User: How does a small protein grip a site that offers mostly backbone and small side chains? The target is a pyruvate/ketoisovalerate oxidoreductase catalytic domain-containing protein, and the site is a strand flanked by a helix and loops.

Target: MPGKEFSVYLSGVGGQGLVLLSNVIGSACASAGIRAITGEQHGLSQRSGSINIHLRIGEQVRSPLIPIGGADALLALEALEALRYIEYLRPGGVVVMNTRIQHPVTETKAHMADKAARYMSAEDVKARLSQVTDKIAAVDALEIARRAGNPLTENIVMLGALATLEDFPVPEDALKQSVAENVPRKAVEVNLKAFDLGQAAAHDFLCNLVKCRKYSPG

Starting 65-residue minibinder: MIKKLKFKLFGVKMSVDEAKEFALDIFSLYAGEDVEISVELPEDNVKVIVRREGDEATMEVFQNN

Advisor: It pairs strand with strand. Binder K4, K6, K8 and F10 make backbone hydrogen bonds to target H42, E40, T38 and A36, respectively. All structures and effects here come from computed predictions, not measurements. Each variant is built on the template, the best design so far.

User: Binder K3 grazes target Q41 and H42, K6 pairs with target E40, and L9 rests on target I37. Do K3A, K6A and L9F leave binding intact?

Advisor: Yes, predicted binding is essentially untouched, so the template stays. A6 and F9 keep the same partners. A3 and binder L5 reach target L44, while binder I26 leaves target P64.

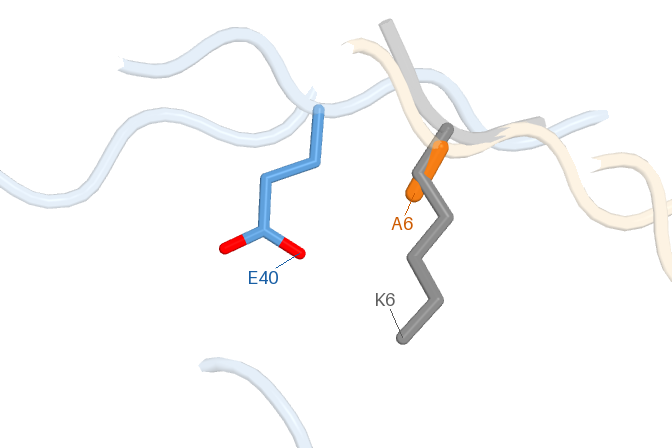
K6A beside target E40, with the old side chain gray, the new one orange and the target blue. In every panel, a dashed line is a polar contact in that particular model; the discussion ignores those that don't recur across predictions.

User: Binder K8 hydrogen-bonds to target N23, and F10 lies against target G26, S27 and A36. What's the outcome of K8R with F10L?

Advisor: A large predicted reduction, with no reliable placement of the binder. Leucine may cover the helix less well than a flat ring, but either change could be responsible.

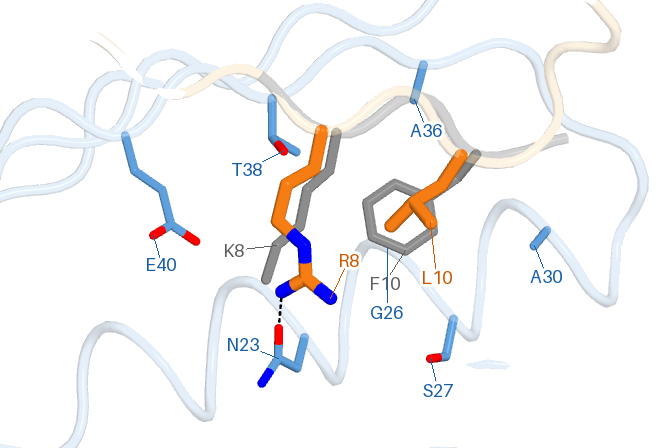
F10L and K8R near target N23, G26, S27 and A36.

User: Binder F7 touches target G39, P64 and L65. Where does F7T land, combined with K8I at the contact with target N23?

Advisor: Far below the template in predicted binding. No dependable pose emerges, perhaps because a ring and a hydrogen-bonding side chain disappear together.

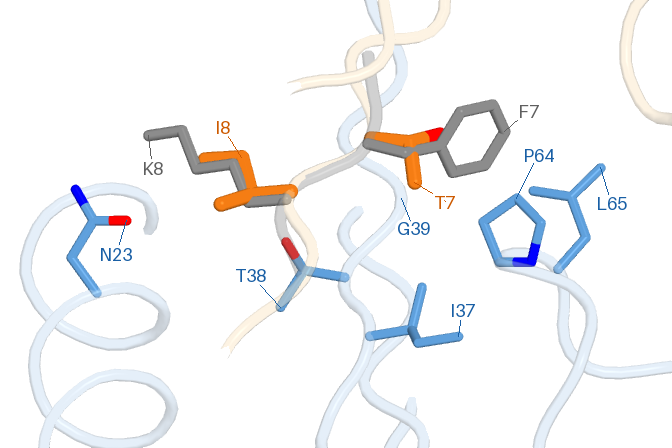
F7T and K8I near target N23, G39, P64 and L65.

User: Binder F10 covers the target helix, and G11 skims target A30, I34 and R35. Does binding survive F10Y with G11N?

Advisor: Yes, and it is predicted to improve, making this the template. Y10 keeps target G26 and A36. N11 nestles against target G33 and I34 and hydrogen-bonds to the target backbone at C29, A30 and I34. Its amide plausibly caps the helix end, though neither change is tested alone.

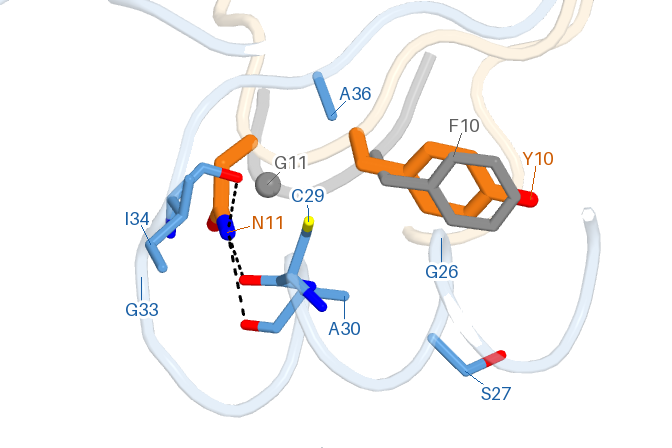
F10Y and G11N near target G26, C29, A30, G33 and I34.

User: Binder F7 and I26 both lean on target P64. What comes of F7Y with I26E?

Advisor: A predicted improvement, and both carry forward. Y7 touches target G39 and P64 but no longer L65, and E26 still meets target P64. More polar groups may suit a partly exposed edge, but the contacts don't explain the gain.

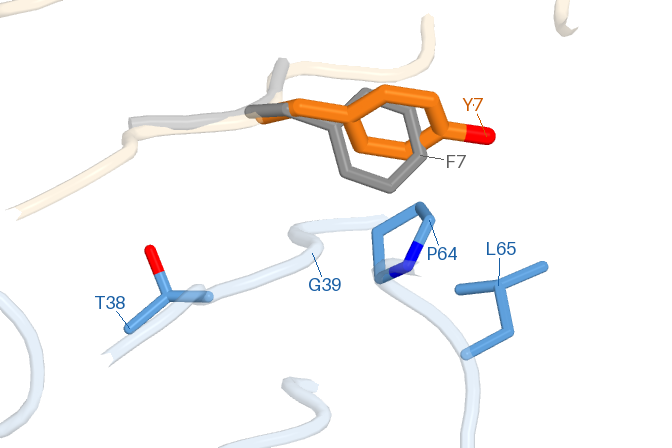
F7Y near target G39, P64 and L65.

User: Binder L5 rests on target Q41, and Y10 on target G26, A30 and A36. Where does the L5H, Y10H variant land?

Advisor: Below the template, as modelled. H5 hydrogen-bonds to target Q41 and reaches target L44, while H10 loses target A30. Binder N11 switches backbone partners from target G33 to C29, A30 and I34. The smaller ring at position 10 may cost more than these bonds repay.

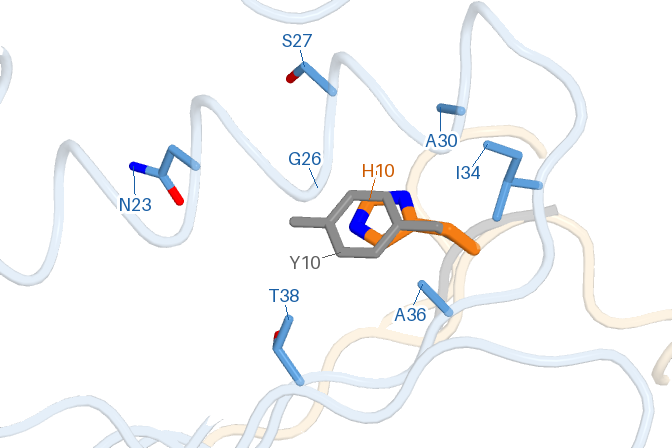
Y10H near target G26, A30 and A36.

User: Binder K8 bonds to target N23, and V12 touches target R35. Do K8M and V12W preserve binding?

Advisor: Yes, computed binding is about the same, and the template stays. M8 loses the bond to target N23. W12 spreads over target R35, I37, V61 and R62 and bonds to the backbone of target A36, while binder N11 again changes partners. Gains and losses may cancel.

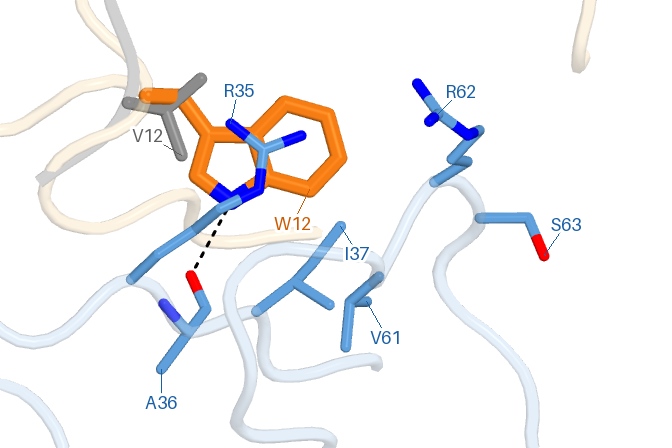
V12W near target R35, I37, V61 and R62.

User: Binder L5 meets target Q41, Y7 target G39 and P64, and Y10 the target helix. What's the outcome of L5I, Y7L and Y10P?

Advisor: A steep predicted drop, without a trustworthy pose. Two rings vanish, and proline lacks a backbone NH, so it probably disrupts pairing with target A36.

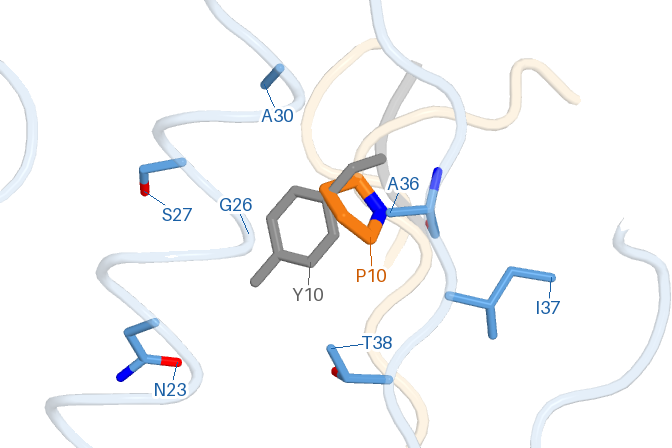
Y10P, laid onto the earlier design's pose, near target G26, A30 and A36.

User: Binder K6 lies along target E40 and H42, while Y7 and E26 share target P64. Where do K6G, Y7F and E26I put the design?

Advisor: Below the template in the prediction. G6 keeps only its backbone pairing, F7 regains target L65, I26 touches target P64, and binder N11 shifts toward target C29 and A30. Undoing an earlier favorable pair likely hurts, and glycine may loosen the strand.

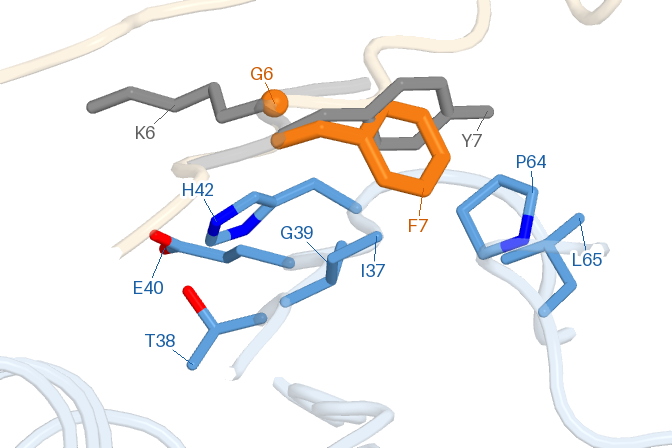
Y7F and K6G near target E40, H42, P64 and L65.

User: Binder Y10 and E43 touch target A30, and N11 bonds to target G33. Do Y10R, N11E and E43I leave binding intact?

Advisor: No, they severely impair predicted binding, and the pose is uncertain. Ring loss may contribute, as may glutamate's inability to donate hydrogen bonds to backbone carbonyls.

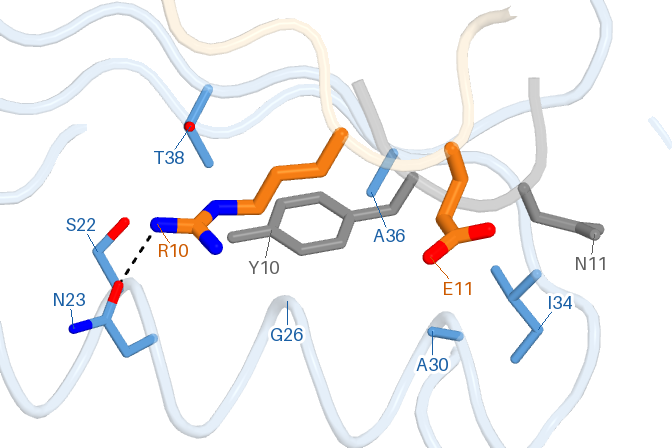
Y10R and N11E near target G26, A30, I34 and A36.

User: Binder Y7 sits on target G39 and P64, and F22 brushes target R62 and P64. What follows from Y7F with F22V?

Advisor: A reduction in modelled binding. F7 adds target L65, but V22 makes no lasting contact, binder L5 leaves target Q41, and binder E26 leaves target P64. Either the lost hydroxyl or the smaller helix residue could matter.

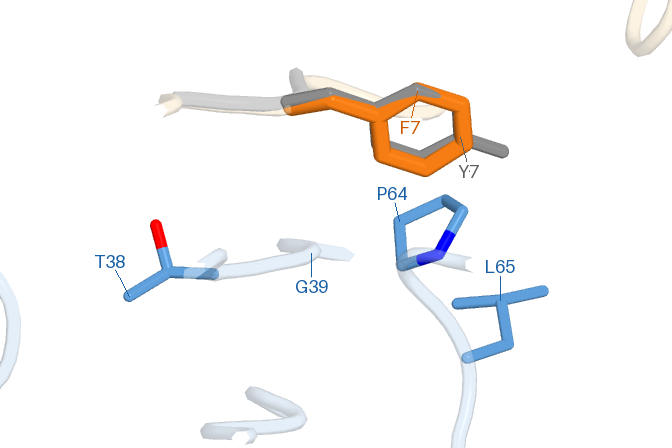
Y7F near target G39, P64 and L65.

User: Binder K4 pairs with target H42, K6 lines target E40 and H42, and E43 meets target A30. Where does the K4A, K6L, E43V variant fall?

Advisor: Below the template, by prediction. The backbone bonds persist, but L6 loses the side-chain packing and V43 hardly reaches target A30. Removing two lysines near the acidic target E40 may also cost attraction.

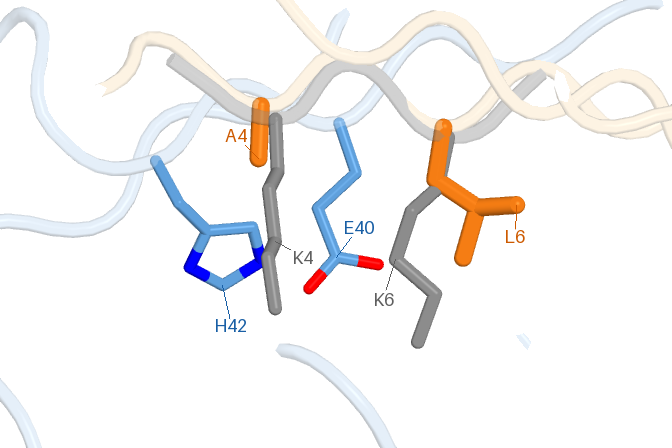
K6L and K4A beside target E40 and H42.

User: Binder M1 has no stable partner, and K6 lines target E40 and H42. Does binding withstand M1D with K6N?

Advisor: Yes, it is predicted to be essentially unchanged, so neither is kept. D1 stays free and N6 retains only backbone pairing, suggesting that the lysine's packing is dispensable.

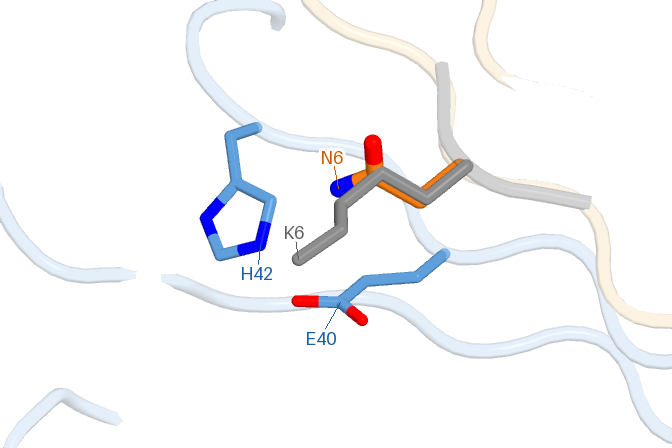
K6N beside target E40 and H42.

User: Binder L5 touches target Q41, F22 grazes target R62 and P64, and S28 has no consistent contact. What's the outcome of L5N, F22Y and S28K?

Advisor: A computed improvement, giving a new template. Y22 lies against target R62 and hydrogen-bonds to its backbone. N5 only skims target E40 and Q41, K28 stays free, and binder N11 bonds to target C29, A30 and I34 instead of G33. The new hydroxyl is a plausible cause, though it isn't isolated.

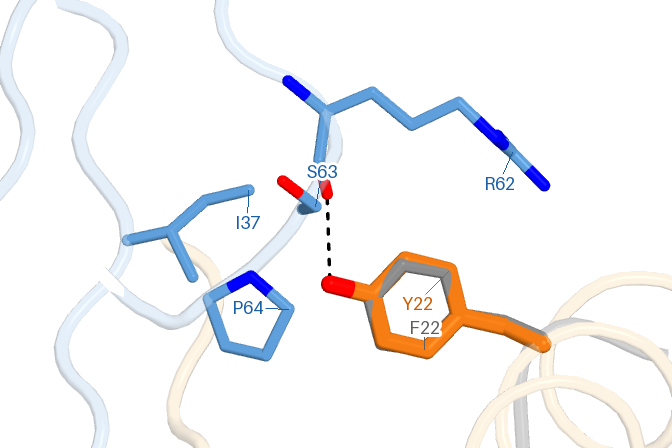
F22Y near target R62, S63 and P64.

User: Binder M1 now touches target L44, and K3 brushes target H42. Where does M1V with K3R land?

Advisor: On par in predicted binding, so the template stands. V1 leaves target L44, R3 remains marginal, binder Y10 gains target A30, and binder N11 returns to target G33. The first residue's contact seems to matter little.

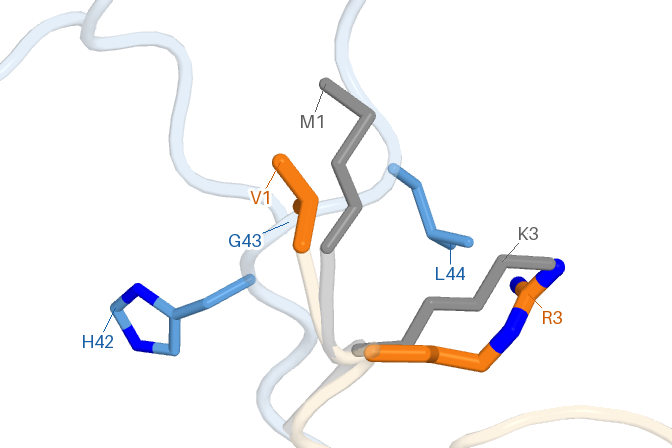
M1V and K3R near target H42, G43 and L44.

User: Binder I2 rests on target L44, and Y10 on target G26 and A36. Do I2N and Y10N keep binding intact?

Advisor: No, predicted binding suffers greatly. N10 keeps only backbone pairing, and N2 just grazes target H42 and G43. Binder M1 and E43 also lose target L44 and A30, respectively. Weaker packing at both ends of the strand is a likely explanation.

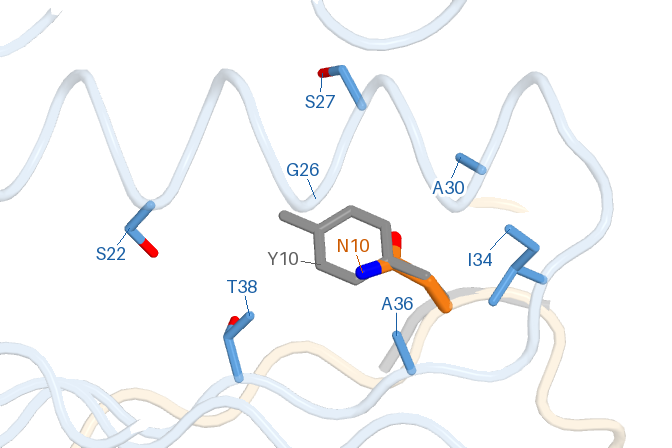
Y10N near target G26, A30 and A36.

User: Binder K4 pairs with target H42, and Y10 covers target G26 and A36. What results from K4Y with Y10S?

Advisor: A large predicted reduction. Y4 adds packing against target H42, and S10 bonds to the backbone of target G26 and touches target A30, but binder M1 and E43 lose their contacts. A small polar group apparently cannot replace the ring, although K4Y may share responsibility.

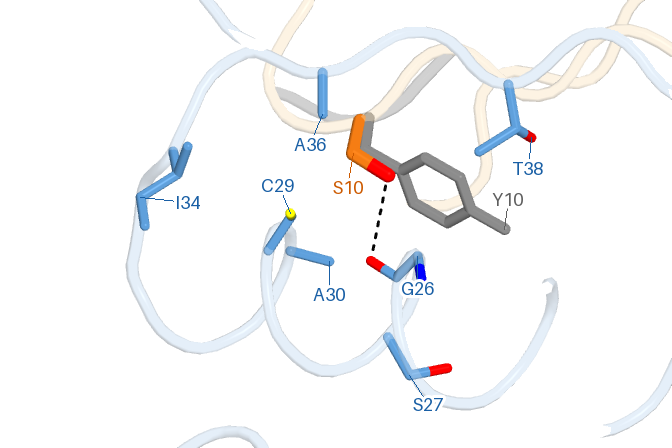
Y10S near target G26, A30 and A36.

User: Which design is best overall?

Advisor: The one carrying L5N, F7Y, F10Y, G11N, F22Y, I26E and S28K. It is predicted to bind far better than the start, with a confidently modelled interface.

Final design: MIKKNKYKLYNVKMSVDEAKEYALDEFKLYAGEDVEISVELPEDNVKVIVRREGDEATMEVFQNN

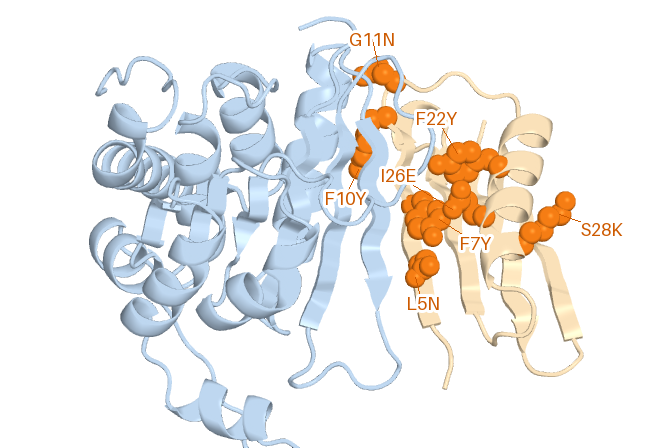
The whole final complex, with the target pale blue, the binder pale orange and side chains that differ from the start as orange spheres.

User: What does this target want from a binder?

Advisor: The predictions favor a strand paired through binder positions 4, 6, 8 and 10, with rings at 7 and 10 over target G39 and G26, where glycine leaves room. Around that core they favor side chains that bond to target backbone: asparagine at 11 by the helix end and tyrosine at 22 by target R62. Near target P64, binder Y7 with E26 beats the more hydrophobic starting pair.

Binder positions 1, 3 and 9 look tolerant, and 6 accepts alanine or asparagine. Because changes come in groups, these assignments are inferences. The clearest thing to avoid is a nonaromatic residue at binder position 7 or 10: every variant with one is predicted to bind far worse.